The target was (4S)-4-hydroxy-5-phosphonooxypentane-2,3-dione isomerase from Alphaproteobacteria.

Target sequence: MLIQMVNIKVKEGHAAEFLEAFRINYEGTRSEPGNLRFDVLRDPQDENTFLIYEVFRSAEALEDHRRTEHYKECVRIIDPILAGPRTKVYYNAEMADFL

Starting nanobody (VHH) binder, numbered sequentially along the chain: EVQLVESGGGLVQPGGSLRLSCAASGFTISDYDISWVRQAPGKGLEWIGRITYAGTTYYNPSLKSLVTISRDNSKNTLYLQMNSLRAEDTATYYCARDDEVVENLPEPLIEGLEYWGQGTTVTVSS

Structure prediction before any mutation:
């Protein structure tokens, strides 16, 4: 079980472009057998700051995700509109709804 | 094109020191986290340490006393200083860029590092 929270900040004026790229990535990712969760969340006080709540069955499942075309295309689109590096934190599941 | 090129490897006697370089092109080195990783012959990958985009360093606890990571932003180059080298330090040494900055752990997921150099070989032999 691999759980990560990815924080992404985009340049002002680019949030809609970010969300369209992530809608495609979201749909593809939720179809992956190794993905258990992929939530795209936005900071209510900063329209350009996002949190991606991601759960994969294993580190191998995350590697498989990174090899997909929907992941690669999403990264290609968002890289030039990032306001800084994407950051992440790892967590362990203690009590969670996903089985 | 993103490239990482390691250099400075070679033959060194036990107890010796060596400084490896990792020259980056196609990106600004201070915008990313970059790791040093090594692979001894017939062994798996071993994480050595990383420098964050902000300049903070993290090290593998078993190697911390033997290595120092630094960078020179004006040359877009990362360095690994190694001291008191032993035969078990014989390996191919890689630098690798992490596309995402890990904030709450010292070590990244090595298999998830996206861009790798070709490596430079260090041989420690009497």
């Amino acid at each position: 079980m691999l759980i990560q929270m990815v924080n992404i900040k985009v340049k002002e004026g680019h949030a809609a472009e970010f969300l369209e790229a992530f809608r495609i990535n979201y749909e593809g990712t939720r179809s992956e057998p190794g993905n258990l969760r992929f939530d795209v969340l936005r900071d209510p006080q900063d329209e350009n700051t996002f949190l991606i709540y991601e759960v994969f069955r294993s580190a191998e499942a995350l590697e498989d995700h990174r090899r997909t075309e929907h992941y690669k295309e999403c990264v290609r689109i968002i890289d030039p509109i990032l306001a800084g590096p994407r950051t992440k934190v790892y967590y362990n599941a203690e009590m969670a709804d996903f089985l | 094109e993103v490239q990482l090129v390691e250099s400075g490897g070679g033959l060194v006697q036990p107890g010796g020191s060596l400084r490896l370089s990792c020259a980056a092109s196609g990106f600004t080195i201070s915008d990313y986290d970059i790791s040093w990783v090594r692979q001894a012959p017939g062994k798996g990958l071993e994480w050595i340490g990383r420098i964050t985009y902000a300049g903070t360093t993290y090290y593998n606890p078993s190697l911390k006393s033997l290595v120092t990571i630094s960078r020179d932003n004006s040359k877009n180059t990362l360095y690994l200083q190694m001291n008191s080298l032993r035969a078990e330090d014989t390996a191919t040494y890689y630098c690798a860029r992490d596309d995402e900055v890990v904030e709450n752990l010292p070590e990244p997921l090595i298999e998830g590092l996206e861009y790798w150099g070709q490596g430079t070989t260090v041989t420690v032999s009497s």

All structures and effects on binding were predicted computationally, and none was measured.

## Variant 1: D99L

D99L replaced an aspartate in the binder's CDR3 with a hydrophobic leucine. The starting design, which served as the reference, could not be placed reliably on the target, so the contacts of Asp99 were unknown. The mutation was predicted to leave the binder binding less tightly and was not kept. The variant's placement was also uncertain, leaving the loss unexplained.

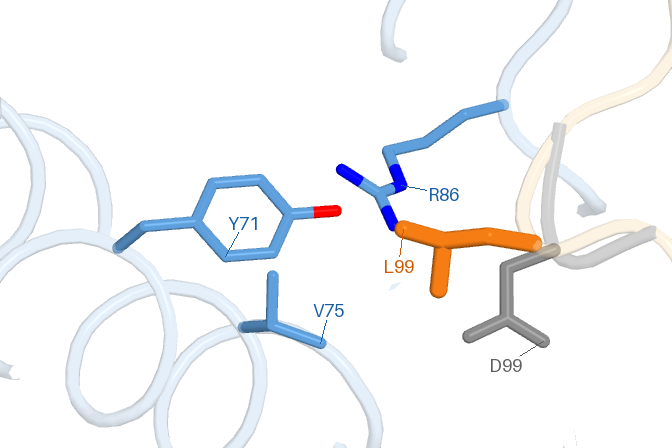
D99L is shown with the old side chain in gray, the new one in orange, and target residues Tyr71, Val75 and Arg86 in blue. These views use one predicted model apiece and draw its polar contacts as dashes; the discussion ignores those that don't recur across predictions.

## Variant 2: V101W

V101W exchanged a small, branched CDR3 valine, whose partners were undetermined, for tryptophan. Against the target, this variant was predicted to perform worse than the reference, and valine stayed. No dependable binding geometry emerged, but extra hydrophobic bulk alone appeared not to help at this position.

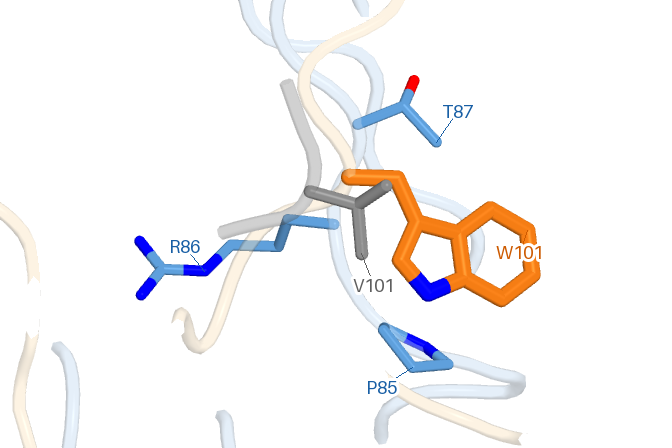
V101W is shown with target residues Pro85, Arg86 and Thr87.

## Variant 3: N104F

N104F put a phenyl ring in place of the polar amide of Asn104, a CDR3 residue with no established contacts. Following this mutation, the binder was computed to bind more weakly, and the reference was unchanged. Phenylalanine cannot make the amide's hydrogen bonds, although the model was too uncertain to show whether any had been lost.

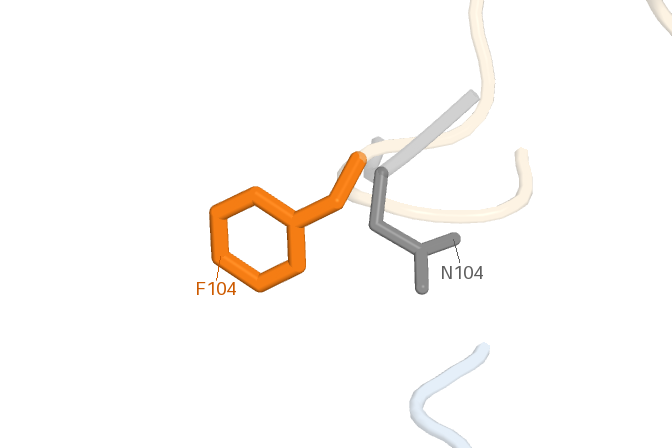
N104F is shown with the old binder laid onto the new pose and no target residue close enough to draw.

## Variant 4: N104W

N104W replaced the same asparagine with tryptophan, a larger aromatic residue that carries a hydrogen-bond donor. In the prediction, this left the binder holding the target less tightly than the reference did, and it was dropped. The complex remained poorly defined. The indole NH was apparently no substitute for the small amide.

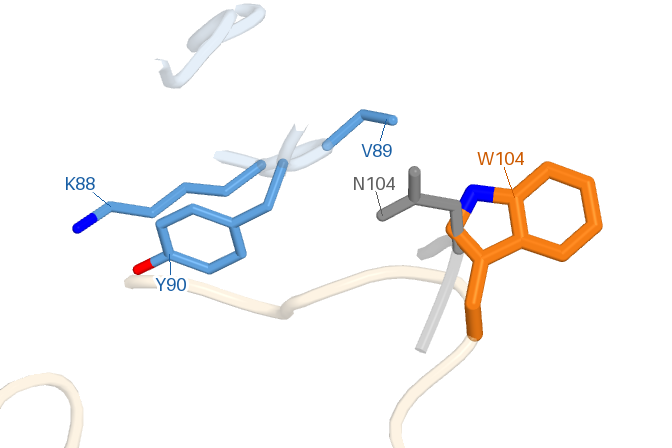
N104W is shown with target residues Lys88, Val89 and Tyr90.

## Variant 5: V102I

V102I added one carbon to Val102 in CDR3, whose contacts were likewise unknown. The variant's predicted performance was about on par with the reference, which was retained. Neither design had a reliable placement, but the tolerance was consistent with both side chains being branched and hydrophobic.

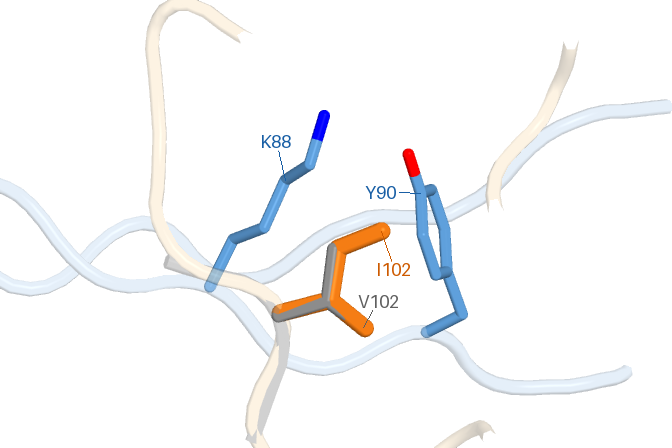
V102I is shown with target residues Lys88 and Tyr90.

## Variant 6: D99Q and V102D

D99Q removed a negative charge from CDR3, and V102D introduced one three residues further along. Neither original residue had assignable contacts. Following the two mutations, the binder was predicted to bind more weakly, and neither was kept. The structure stayed uncertain, and this comparison could not divide the loss between them.

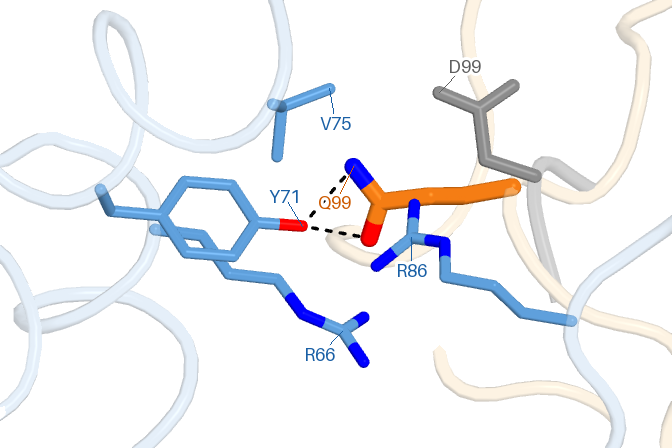
D99Q is shown with target residues Arg66, Tyr71, Val75 and Arg86.

## Variant 7: N104D

N104D turned the amide of binder Asn104 into a carboxylate of nearly the same shape. The mutation was expected to leave the binder less tightly bound, so the reference stood. No trustworthy contacts were available. Because size was preserved, the added charge or the missing hydrogen-bond donor may have been responsible.

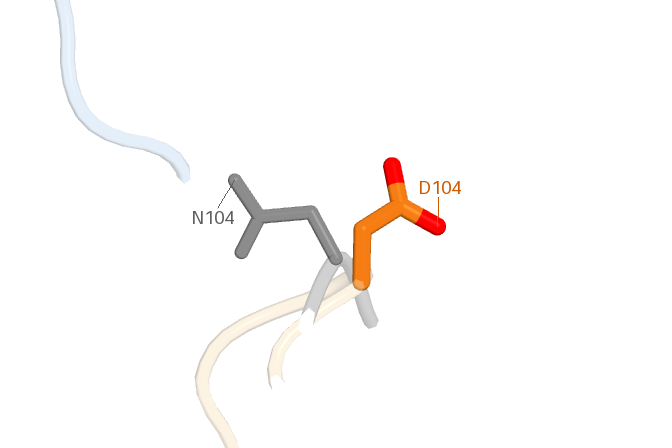
N104D is shown with the old binder superimposed on the new pose and no target residue within drawing range.

## Variant 8: V101E

V101E placed a flexible, acidic glutamate at binder position 101, where valine's surroundings were unresolved. Against the target, the variant was modelled as performing worse than the reference and was set aside. Its binding mode was also unclear. With both tryptophan and glutamate disfavored, the position seemed to prefer a compact side chain.

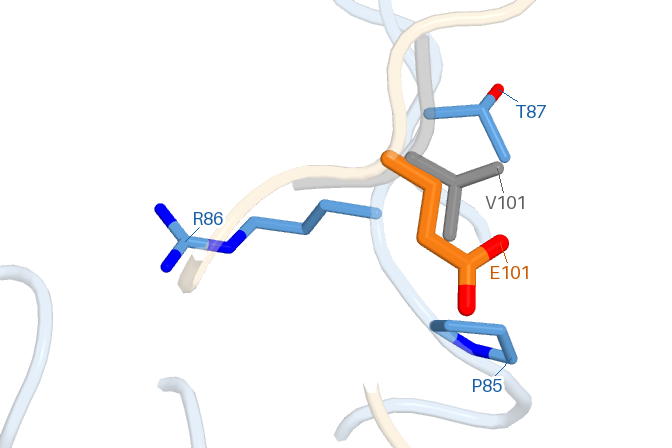
V101E is shown with target residues Pro85, Arg86 and Thr87.

## Variant 9: N104L

N104L replaced binder Asn104 with a nonpolar residue of similar size. Following this mutation, predicted binding was weaker, and asparagine was again retained. The model gave no firm contacts. Aromatic, acidic and aliphatic replacements had all fallen short, which suggested a preference for the neutral, polar amide itself.

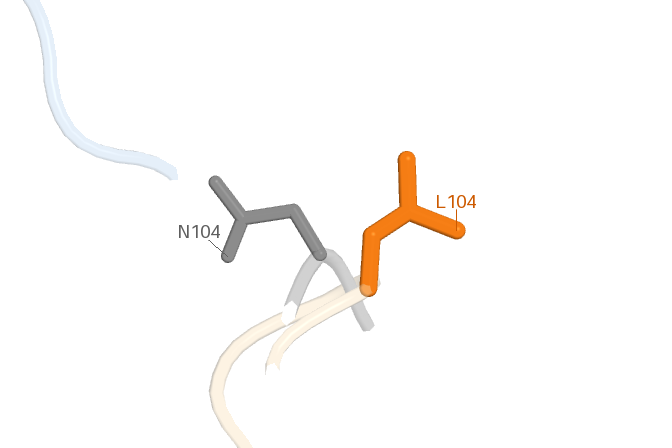
N104L is shown with the old binder laid onto the new pose and no target residue near enough to include.

## Variant 10: Y53R

Y53R exchanged a CDR2 tyrosine, whose partners could not be identified, for a positively charged arginine. The mutation was predicted to loosen binding and was not carried forward. Loss of the aromatic ring or addition of the charge could have contributed, but the complex was too uncertain to distinguish them.

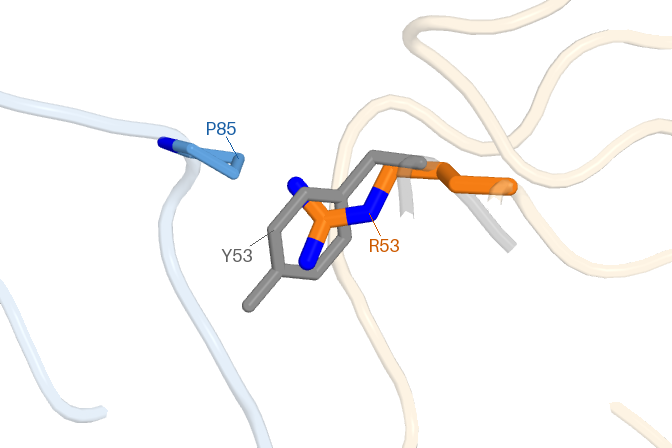
Y53R is shown with target residue Pro85.

## Variant 11: G112L

G112L added a leucine side chain late in CDR3, at a glycine with no defined contacts. Against the target, this variant was predicted to perform far better than the reference, and it became the new reference.

The binder could now be placed with some confidence. Its Leu112 rested against the target's helical residues Leu62 and Glu63, and its backbone formed a hydrogen bond to target Arg66. The leucine probably supplied a hydrophobic anchor that glycine could not. Replacing a flexible glycine may also have steadied the loop.

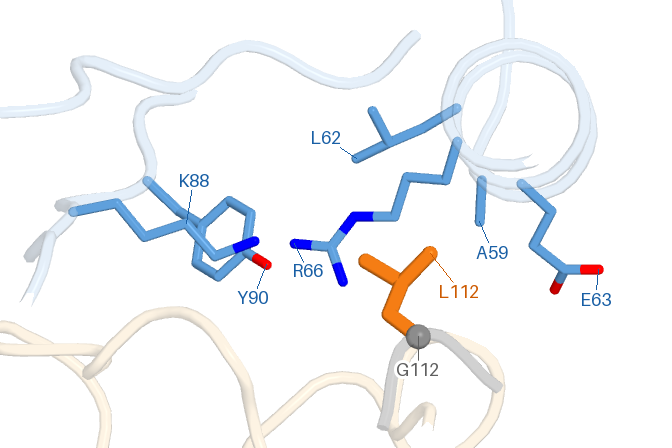
G112L is shown with target residues Ala59, Leu62, Glu63, Arg66, Lys88 and Tyr90.

## Variant 12: E100P

E100P introduced proline into CDR3. In the new reference, binder Glu100 formed salt bridges with target Arg66, Arg86 and Lys88, and lay against target Val6, Arg86 and Lys88. Following the mutation, the binder was predicted to bind far more weakly, and glutamate was kept.

The variant no longer had a reliable position on the target. The likely cause was removal of a carboxylate that engaged basic residues from a helix, a loop and a strand at once. Proline may additionally have distorted the CDR3 backbone.

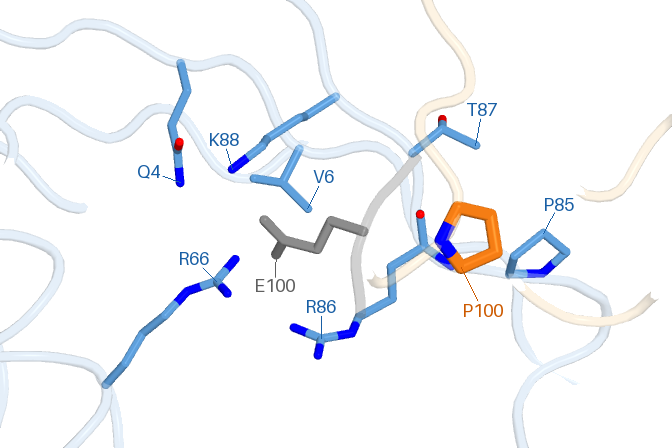
E100P is shown with the variant laid onto the earlier design's pose, among target residues including Val6, Arg66, Arg86 and Lys88.

## Variant 13: T52S and E111A

T52S trimmed a CDR2 threonine that made no consistent contact with the target. E111A shortened a CDR3 glutamate that lay against target Ala59 and Glu63, with its negative charge close to that of Glu63. Together, the mutations were predicted to leave the binder binding more tightly, and both joined G112L in the reference.

Binder Ala111 still touched target Glu63, while binder Ser52 had no lasting contact. Relief of repulsion between the two carboxylates was a plausible explanation, but neither mutation was tested alone, so the gain belonged to the pair.

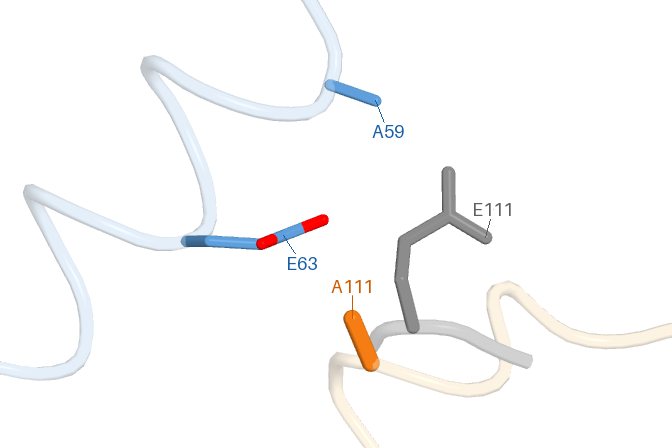
E111A is shown with target residues Ala59 and Glu63.

## Variant 14: D99L and V102D

D99L and V102D were combined in CDR3. Binder Asp99 had only grazed target Arg66 and Arg86, whereas binder Val102 sat against Lys88 and Tyr90 on a target strand. The variant was predicted to perform far worse than the reference and was discarded. It could not be positioned with confidence. Burying a carboxylate in valine's place may have been costly, although the pair did not isolate that effect.

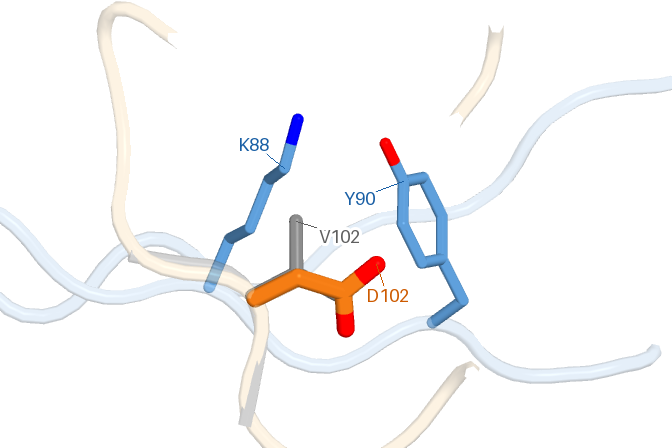
V102D, made together with D99L, is shown with target residues Lys88 and Tyr90.

## Variant 15: D99L

D99L was next made alone in the current reference, replacing the aspartate that lightly touched target Arg66 and Arg86. Following the mutation, computed binding was weaker, as it had been in the starting design, and aspartate stayed.

Binder Leu99 lay against target Tyr71, Val75 and Arg86. Binder Asp98 gained salt bridges with target Arg66 and Lys88, and binder Leu112 reached target Tyr90. However, binder Glu100 lost its salt bridge with target Arg86, and binder Ala111 and Leu112 both lost contact with target Glu63. The leucine appeared to shift the loop, giving up interactions worth more than those it created.

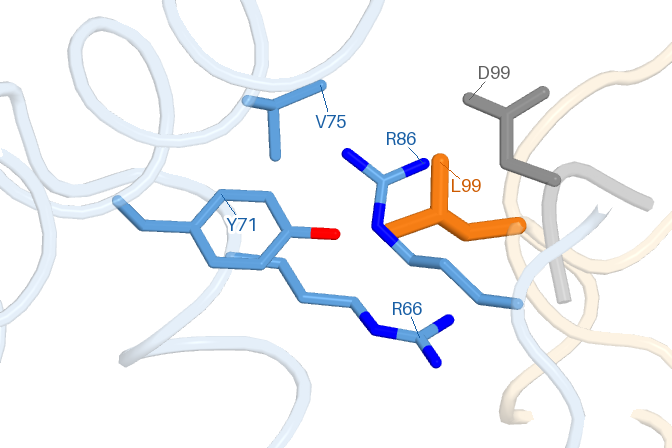
D99L is shown with target residues Arg66, Tyr71, Val75 and Arg86.

## Variant 16: Y53H and L105M

Y53H altered the CDR2 tyrosine that rested on target Pro85, and L105M altered the CDR3 leucine that touched target Tyr90. The pair was predicted to leave the binder binding about as tightly, and the reference did not change.

Binder Met105 kept the contact with target Tyr90, as might be expected of another hydrophobic side chain. Binder His53 made no persistent contact, but binder Tyr32 now met target Pro85 and may have compensated.

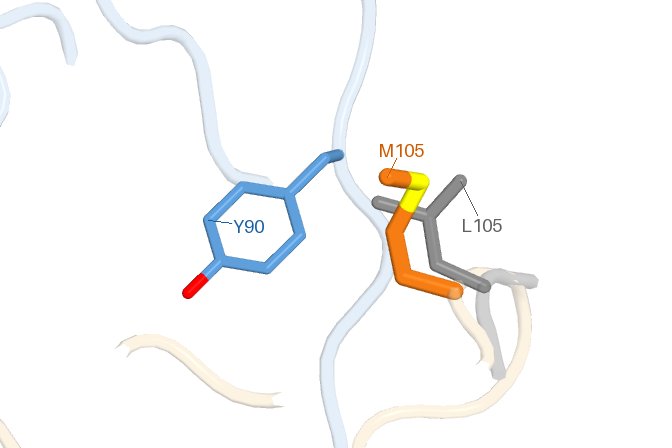
L105M is shown with target residue Tyr90.

## Variant 17: V102D

V102D alone replaced the binder valine that sat against target Lys88 and Tyr90. Against the target, the variant was computed to perform far worse than the reference and was not kept.

Binder Asp102 touched Tyr90 but no longer Lys88, despite the lysine's opposite charge. New contacts elsewhere did not compensate: a salt bridge from binder Asp98 to target Lys88, packing of binder Glu100 against target Val6, and a hydrogen bond from binder Glu103 to target Thr87. The lysine's aliphatic stem and the tyrosine ring probably formed a nonpolar surface, which would also explain the earlier tolerance of isoleucine.

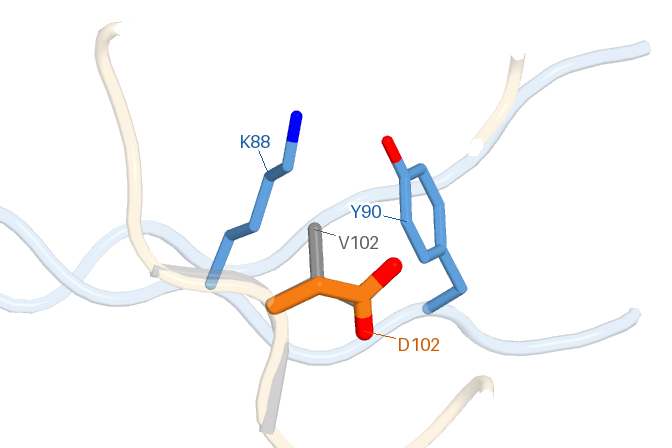
V102D is shown with target residues Lys88 and Tyr90.

## Variant 18: V102D and I110L

V102D was paired with I110L, which changed a CDR3 isoleucine that had no regular contact with the target. Following these mutations, the binder was predicted to bind far more weakly, and both were dropped.

Binder Leu110 found no stable partner, while binder Glu103 gained contact with target Val89. This time binder Asp102 touched both target Lys88 and Tyr90, as valine had. The loss resembled that from V102D alone, suggesting that proximity to this patch was insufficient without a nonpolar side chain.

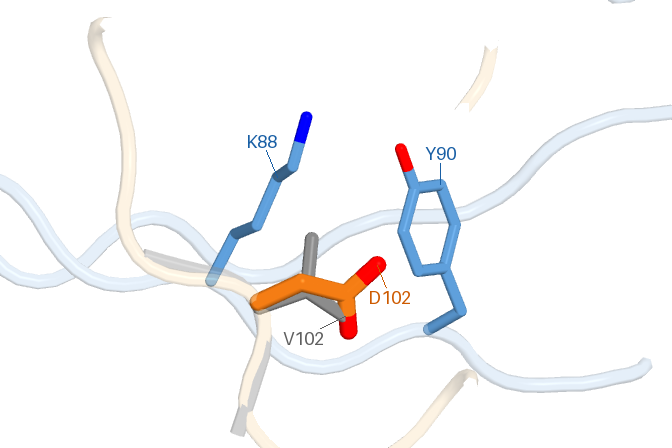
V102D, made together with I110L, is shown with target residues Lys88 and Tyr90.

## Variant 19: A54R

A54R placed a long, basic side chain at a CDR2 alanine that did not consistently touch the target. The mutation was predicted to leave the binder binding more tightly, and the variant became the reference. Binder Arg54 made no sustained contact either, so the contacts did not explain the gain.

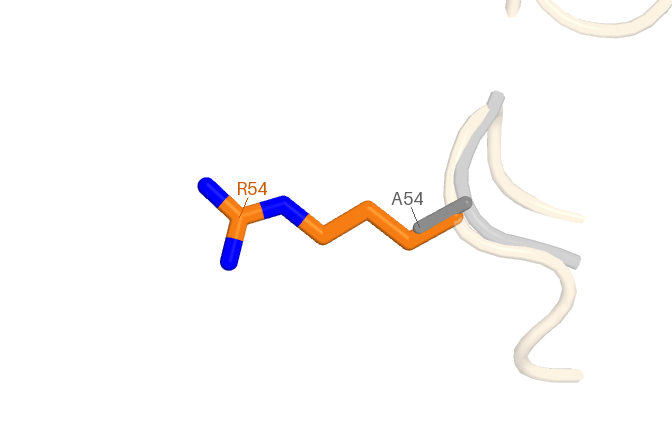
A54R is shown with no target residue close enough to draw.

## The resulting design

The best design carried T52S, A54R, E111A and G112L. It was predicted to bind far better than the starting nanobody, with moderate confidence in the modelled interface.

Final sequence: EVQLVESGGGLVQPGGSLRLSCAASGFTISDYDISWVRQAPGKGLEWIGRISYRGTTYYNPSLKSLVTISRDNSKNTLYLQMNSLRAEDTATYYCARDDEVVENLPEPLIALLEYWGQGTTVTVSS

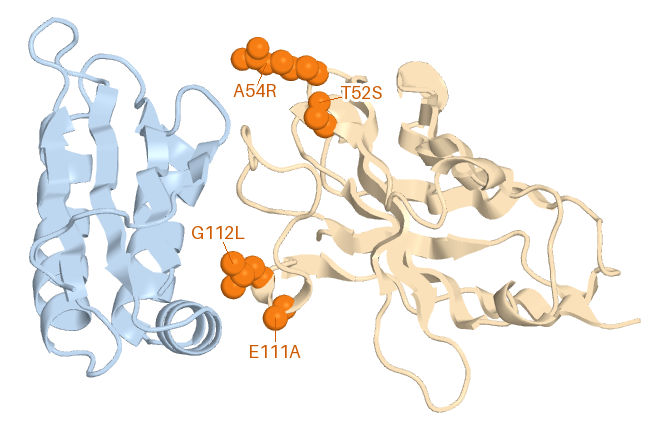
The whole final complex is shown with the target in pale blue, the binder in pale orange, and side chains that differ from the start as orange spheres.

## What the predictions favored

The predictions favored a binder whose CDR3 spanned the target's Thr87 to Tyr90 strand and the helix bearing Leu62, Glu63 and Arg66. Glutamate at binder position 100 appeared central, pairing with target Arg66, Arg86 and Lys88.

Along the strand, binder Val101 made backbone hydrogen bonds with target Arg86 and Lys88, and binder Glu103 did so with Lys88. The preferred binder side chains were a compact valine at 101, valine or isoleucine at 102, and asparagine at 104, which hydrogen-bonded to the backbone of target Tyr90. Hydrophobic binder residues at 105 and 109 also met Tyr90, while binder Tyr53 covered target Pro85.

At the helix, the predictions favored leucine at binder position 112, the mutation with the largest benefit. It was flanked by a small, neutral Ala111, adopted together with Ser52, and by Glu114, which formed a salt bridge with target Arg66.

The changes to avoid in the binder were, above all, proline at 100 and aspartate at 102. Leucine at 99, bulky or acidic residues at 101, arginine at 53 and every tested replacement of Asn104 were also predicted to weaken binding, and a negative charge beside target Glu63 was probably unfavorable.